The starting design was an 83-residue helical minibinder, set against an N-acetyltransferase from Beijerinckiaceae (the target sequence may be only one domain of that protein). Structures and binding outcomes here all came from computation, and none was measured.

Target sequence: MQIREAEERDLPAMLALYNDAILNSLAIWQYDPVDLDNRRTWLHDKRARNFPLLIAEDAQGFAGYATYGDFRPFAGYHRTVENSVYIMPERRGAGVGRALMNALLDIARERGVHMMVAAIALPNDGSVALHKAMGFDKVGLMPQVGYKKNQFLDLLLMQRQV

Starting design: SPELYRMLKISKQIREASKKNPALYLIARVAVKFLEIVIETKKEVDANIGGDGWEQKKARLNRRKKTAKSNFLTLVEEFKKAQ

The binder met the target with its second and third helices. On helix 2, L26 lay against the target's L17, D20, M88 and P89, R29 formed a salt bridge with D20, and V30, F34 and I37 covered the target's N19, D20, L23 and P33. On helix 3, R64 paired with the target's D32, T67 rested on P33 and D35, and N71 hydrogen-bonded to the backbone of V34. Further along, T74, L75 and E78 lay over the target's P12, A16 and L36.

Each design was made from the running best and replaced it only if predicted to bind better. All mutations were in the binder.

## Design 1: I10T

I10, on helix 1, had no lasting contact with the target. In summary, I10T was a predicted setback. Threonine made no contact either, so the interface did not explain the result; a more polar residue may have supported the binder's own fold less well.

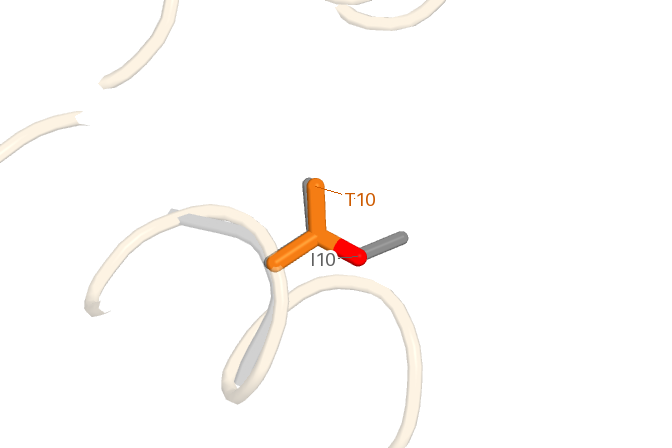
I10T, with the old side chain gray and the new one orange; target residues, blue in these close-ups, are too distant to appear here. Throughout, dashed lines are the polar contacts of just the one model drawn; the text counts only contacts that most of the models share.

## Design 2: L26K and R29K

L26 lay against the target's L17, D20, M88 and P89, while R29 paired with D20. Relative to the running best, L26K with R29K was predicted to favor complex formation, and this design became the running best. K26 took over the salt bridge to the target's D20 and touched A16 and M88, while K29 disengaged. The binder's I27 gained the target's P12 and A16, V30 gained N19, and I37 left L23. Helix 2 seemed to have settled differently, though this design alone could not say which mutation helped.

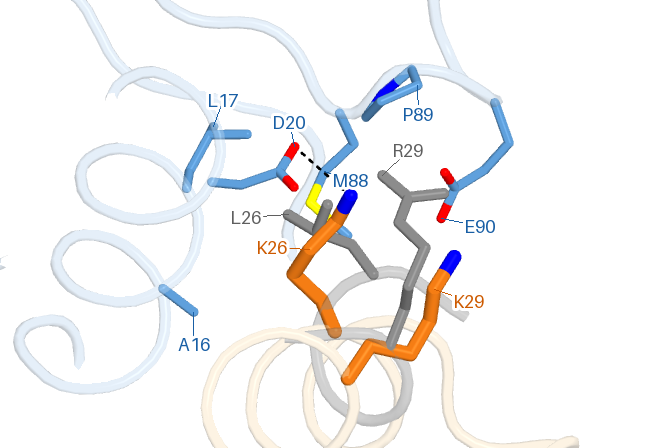
L26K and R29K beside the target's A16, L17, D20, M88, P89 and E90.

## Design 3: R60K

R60, on helix 3, formed a salt bridge with the target's D32. Once R60K was introduced, the modelled interaction persisted essentially unaltered. The shorter lysine only grazed D32, suggesting that this bridge contributed little.

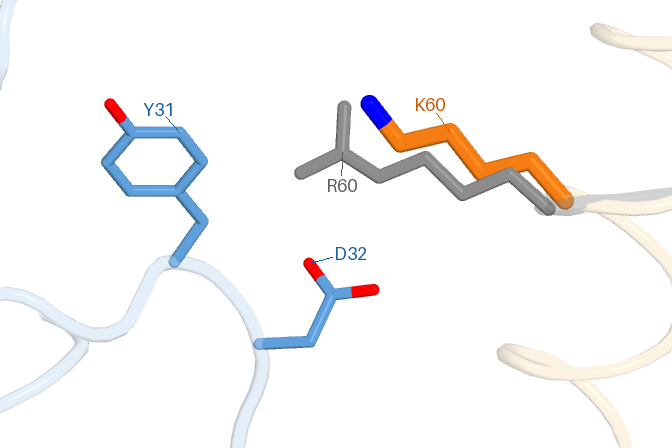
R60K near the target's Y31 and D32.

## Design 4: R60I

R60I replaced the same partner of the target's D32 with an uncharged, branched side chain. The predicted binding outcome, compared with the running best, was a wash. I60 did not engage the target, and the binder's S70 picked up the target's D35. Exposed salt bridges often yield little, because water already satisfies both charges well.

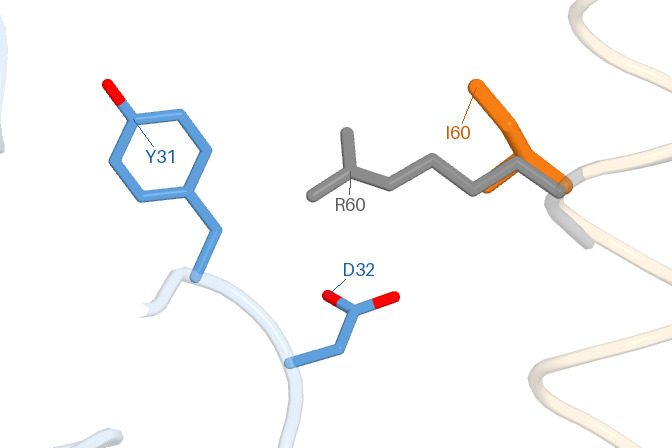
R60I near the target's Y31 and D32.

## Design 5: R60Q and E78W

On helix 3, R60 paired with the target's D32 and E78 rested on P12. Taken together, R60Q and E78W were a predicted setback. Q60 left the target, and W78 reached its R9 and P12, but the binder's T74 lost P12 and L36. The bulky indole may have displaced T74, although it was not tried alone.

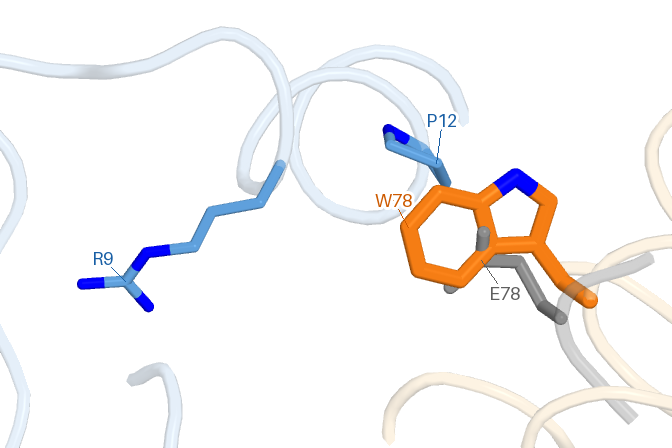
E78W beside the target's R9 and P12.

## Design 6: T74I and E78M

T74 touched the target's P12 and L36, and E78 shared P12. Relative to the running best, T74I with E78M was predicted to strongly disfavor complex formation. Both new residues kept those partners, and the binder's N71 lost the target's D35. So small a change in contacts did not account for so large a drop.

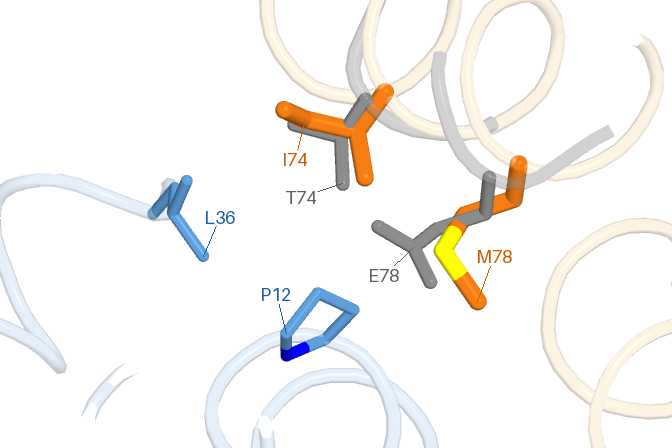
T74I and E78M beside the target's P12 and L36.

## Design 7: K26E and T74D

K26 lay against the target's A16 and M88 and paired with D20, while T74 touched P12 and L36. Once K26E and T74D were introduced, the predicted interaction weakened sharply. The binder could not be placed reliably, so its contacts were unknown. Glutamate might have been repelled by the target's D20, and aspartate would be costly to bury against proline and leucine; either or both could have mattered.

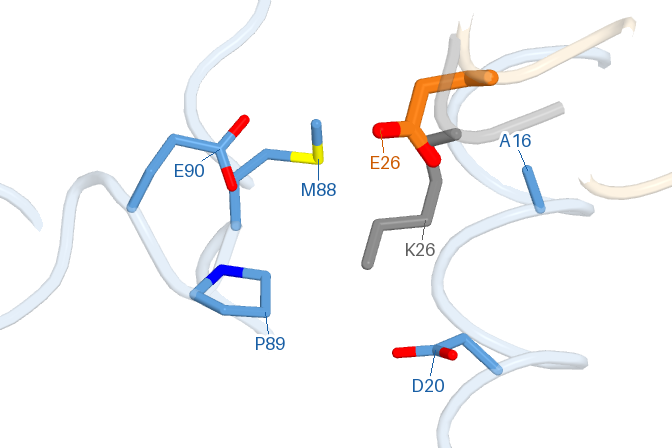
K26E, laid onto the earlier design's pose, near the target's A16, D20, M88, P89 and E90.

## Design 8: T74V

T74 sat against the target's P12 and L36, and T74V exchanged its hydroxyl for a methyl group. The computed binding outcome against the running best was a wash. Valine kept both partners, while contact with the target's D35 passed from the binder's N71 to T67. The hydroxyl seemed dispensable when the shape was preserved.

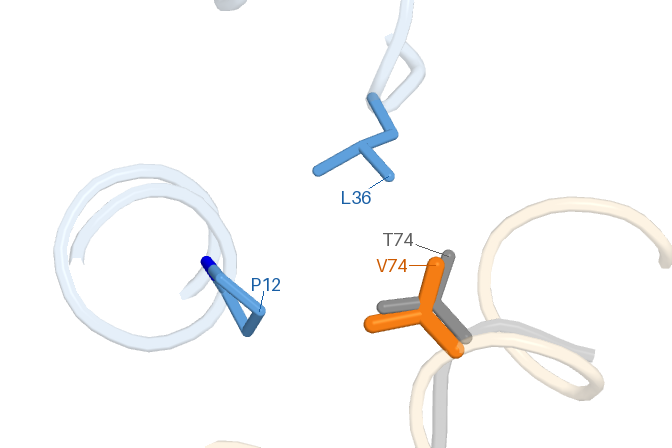
T74V beside the target's P12 and L36.

## Design 9: K26L

K26 touched the target's A16 and M88 and formed a salt bridge with D20. In summary, K26L was a predicted improvement, and it became the running best, with K29 retained. The restored leucine gave up the bridge but lay against the target's A16, L17, D20 and M88. This patch was largely nonpolar, and covering it with leucine was probably worth more than pairing its one charge.

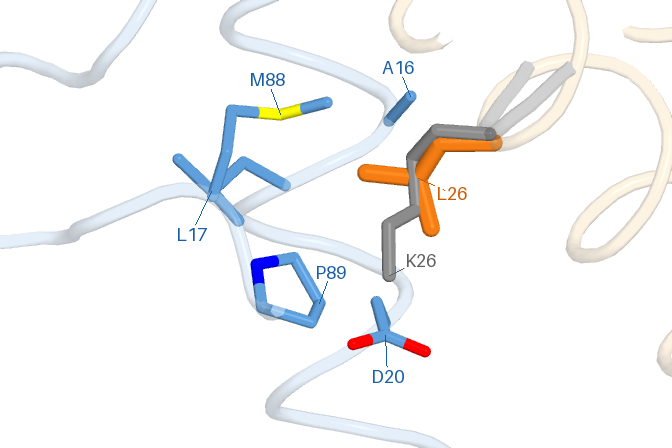
K26L among the target's A16, L17, D20, M88 and P89.

## Design 10: A31V and F34Y

On helix 2, A31 made no regular target contact, while F34 rested on the target's L23 and P33. Relative to the running best, A31V with F34Y was predicted to strongly disfavor complex formation. V31 stayed clear of the target, and Y34 hydrogen-bonded to its N19 but left P33. The binder's I37 gained the target's L23 and P33, yet I27 lost P12 and A16, and V30 lost N19. Either the new hydroxyl or the bulkier valine could have shifted the helix.

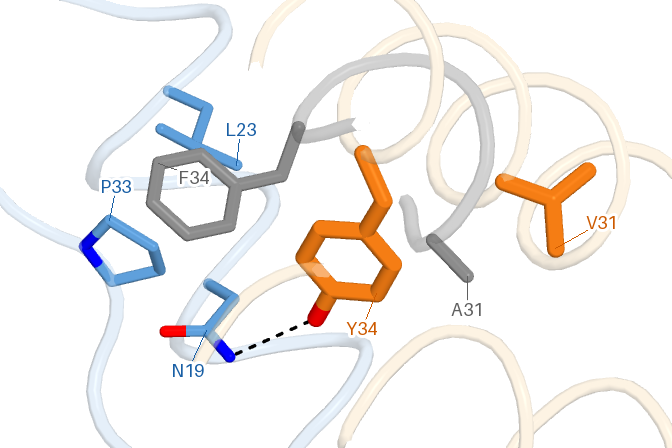
F34Y and A31V near the target's N19, L23 and P33.

## Design 11: A23I and V30N

A23 only brushed the target's A13 and M88, and V30 lay against N19 and D20. Once A23I and V30N were introduced, the predicted interaction stayed about the same. I23 reached the target's A13 and F62, while N30 kept valine's partners, added L23 and hydrogen-bonded to the backbone of A16. Losses elsewhere, including the binder's I27 contact with A16 and its R60 salt bridge, may have offset these additions.

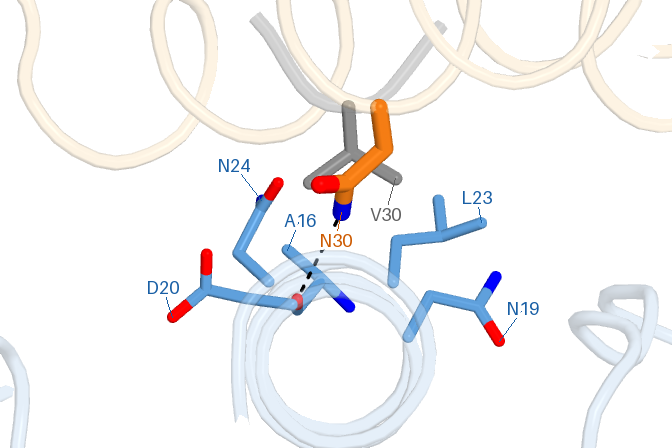
V30N among the target's A16, N19, D20, L23 and N24.

## Design 12: L26A and R60N

L26 covered the target's A16, L17, D20 and M88, and R60 paired with D32. The predicted binding outcome for L26A with R60N, against the running best, was a large loss. A26 merely skimmed the target's M88, and N60 had no lasting partner. Uncovering the nonpolar patch was a plausible cause, since position 60 had tolerated other residues, but neither mutation was isolated.

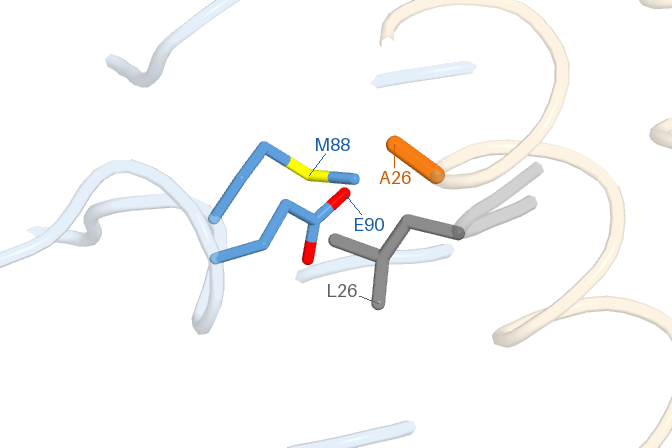
L26A near the target's M88 and E90, with the old binder laid onto the new pose.

## Design 13: P22S

P22, at the start of helix 2, made glancing contact with the target's M88 and E90. In summary, P22S was predicted to be a neutral change. Serine still brushed M88, and the binder's N21 met the target's E90. This position was probably too peripheral to matter much.

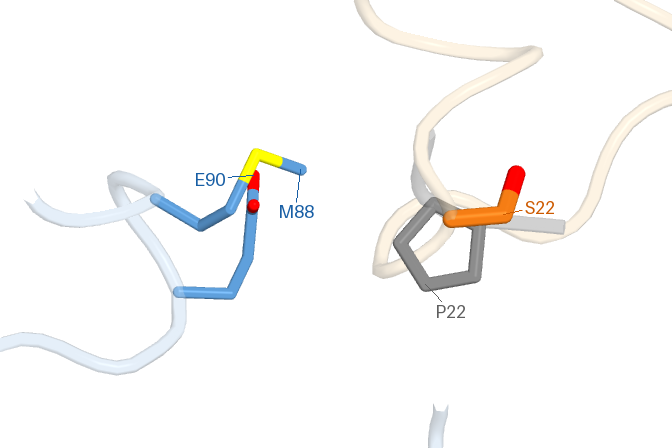
P22S near the target's M88 and E90.

## Design 14: V30A

V30 rested against the target's N19 and D20. Relative to the running best, V30A was predicted to strongly disfavor complex formation. Alanine no longer held contact with the target, the binder's T74 lost the target's P12, and the binder's K33 came near the target's like-charged K149. Since asparagine had been accommodated here alongside A23I, the position seemed to need enough bulk to reach the surface, whether polar or not.

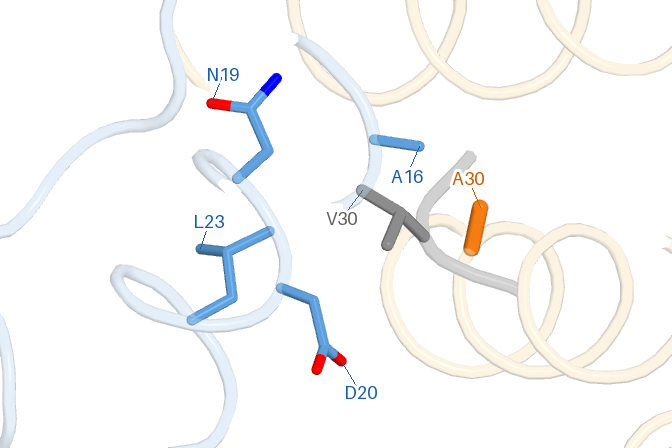
V30A near the target's A16, N19, D20 and L23.

## Design 15: I27Q

I27 lay against the target's P12 and A16. Once I27Q was introduced, the modelled interaction persisted much as before. Glutamine kept both partners, perhaps because its methylene groups could stand in for isoleucine against these small residues.

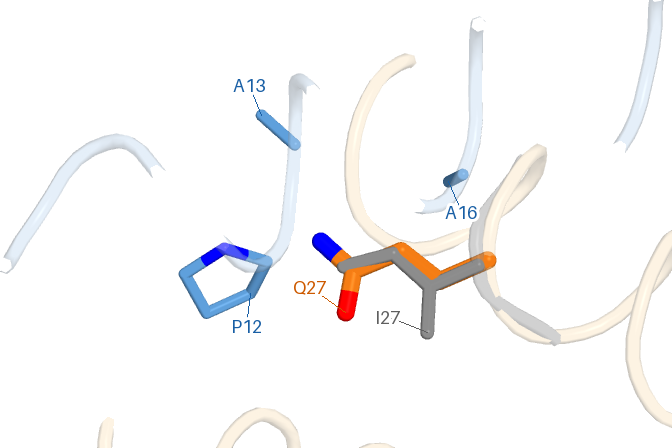
I27Q beside the target's P12, A13 and A16.

## Design 16: K33G

K33 leaned on the target's L23. The computed binding outcome for K33G, compared with the running best, was a large loss. Glycine lost that contact, and the binder's F34 and N71 moved onto the target's N19 and I37 onto L23. Meanwhile the binder's L26 and I27 left the target's A16, and I27 also left P12. Removing lysine's long nonpolar stem and putting flexible glycine in mid-helix probably both unsettled the fit.

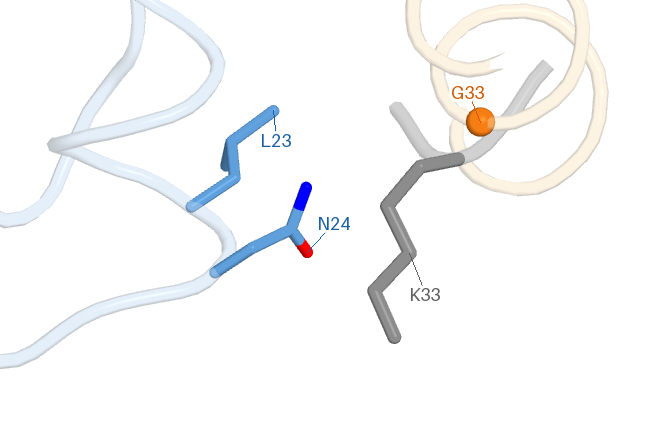
K33G near the target's L23 and N24.

## Design 17: R60Q and R64Q

R60 and R64 both formed salt bridges with the target's D32. Taken together, R60Q and R64Q were predicted to be neutral. Q60 only grazed D32, but Q64 stayed against it and formed a hydrogen bond. An uncharged donor apparently sufficed at this loop. The result also pointed toward E78W as the likelier problem in design 5.

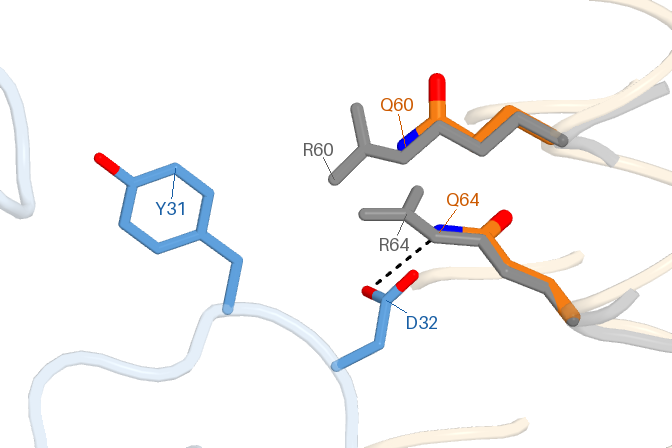
R64Q and R60Q near the target's Y31 and D32.

## Design 18: A23Y and F34Y

A23 lightly touched the target's A13 and M88, and F34 rested on L23 and P33. Relative to the running best, A23Y with F34Y was predicted to disfavor complex formation. Y23 reached the target's A13, F62 and M88, and Y34 again traded P33 for a hydrogen bond to N19. As in design 10, the binder's I27 lost the target's P12 and A16, and V30 lost N19. The repetition cast suspicion on F34Y, though it was never tried alone.

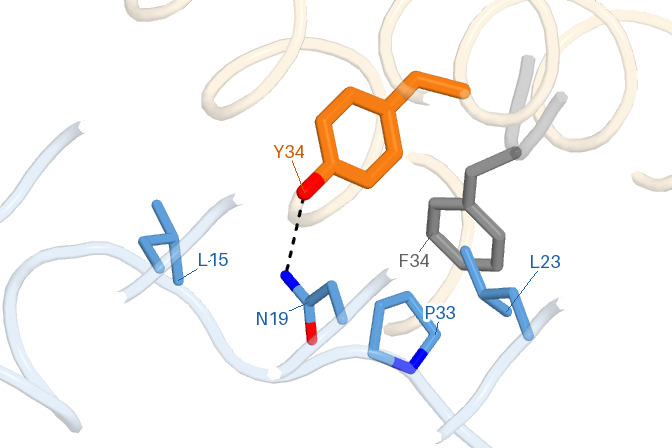
F34Y beside the target's L15, N19, L23 and P33.

## What the predictions favored

The best overall was design 9: SPELYRMLKISKQIREASKKNPALYLIAKVAVKFLEIVIETKKEVDANIGGDGWEQKKARLNRRKKTAKSNFLTLVEEFKKAQ

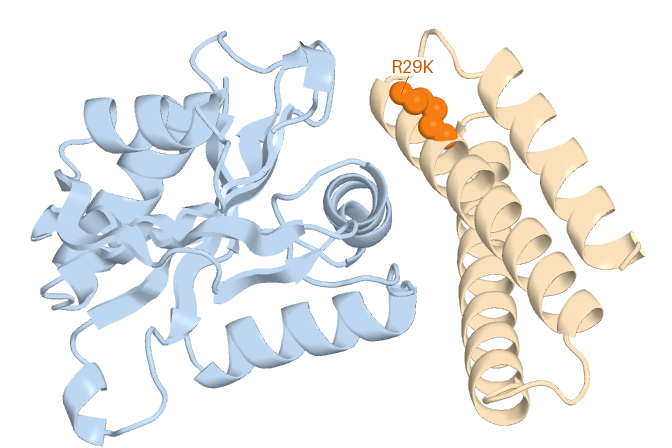
The final complex, with the target pale blue, the binder pale orange and the side chain that differs from the start shown as orange spheres.

This design had a confidently modelled interface and was predicted to bind far better than the start. Because position 26 had returned to leucine, R29K was the only net mutation, which isolated its benefit. K29 had no lasting target contact when introduced, so the gain was probably indirect: releasing arginine's bridge to the target's D20 may have let helix 2 seat better.

The predictions favored a binder whose helix 2 fitted closely along the target's helix from P12 to L23. They preferred leucine to lysine at binder position 26, over the target's A16, L17 and M88, and lysine to arginine at 29. Position 30 needed more bulk than alanine, and position 33 did far better with lysine than glycine against the target's L23. Phenylalanine was the safer choice at 34, while 27 accepted isoleucine or glutamine.

On helix 3, the predictions supported a hydrogen-bond donor at binder position 64 for the target's D32, and threonine or valine at 74 against P12. Position 60 was permissive. N71, which bonded to the target's V34 backbone, was never varied.

The predictions argued against trimming side chains on the binding face of helix 2, or placing threonine at position 10. Designs with bulky nonpolar residues at 78, tyrosine at 34, or acids at 26 and 74 also fared poorly, though each carried paired mutations. Throughout, an extra salt bridge or hydrogen bond seemed to count for less than keeping helix 2 snugly seated.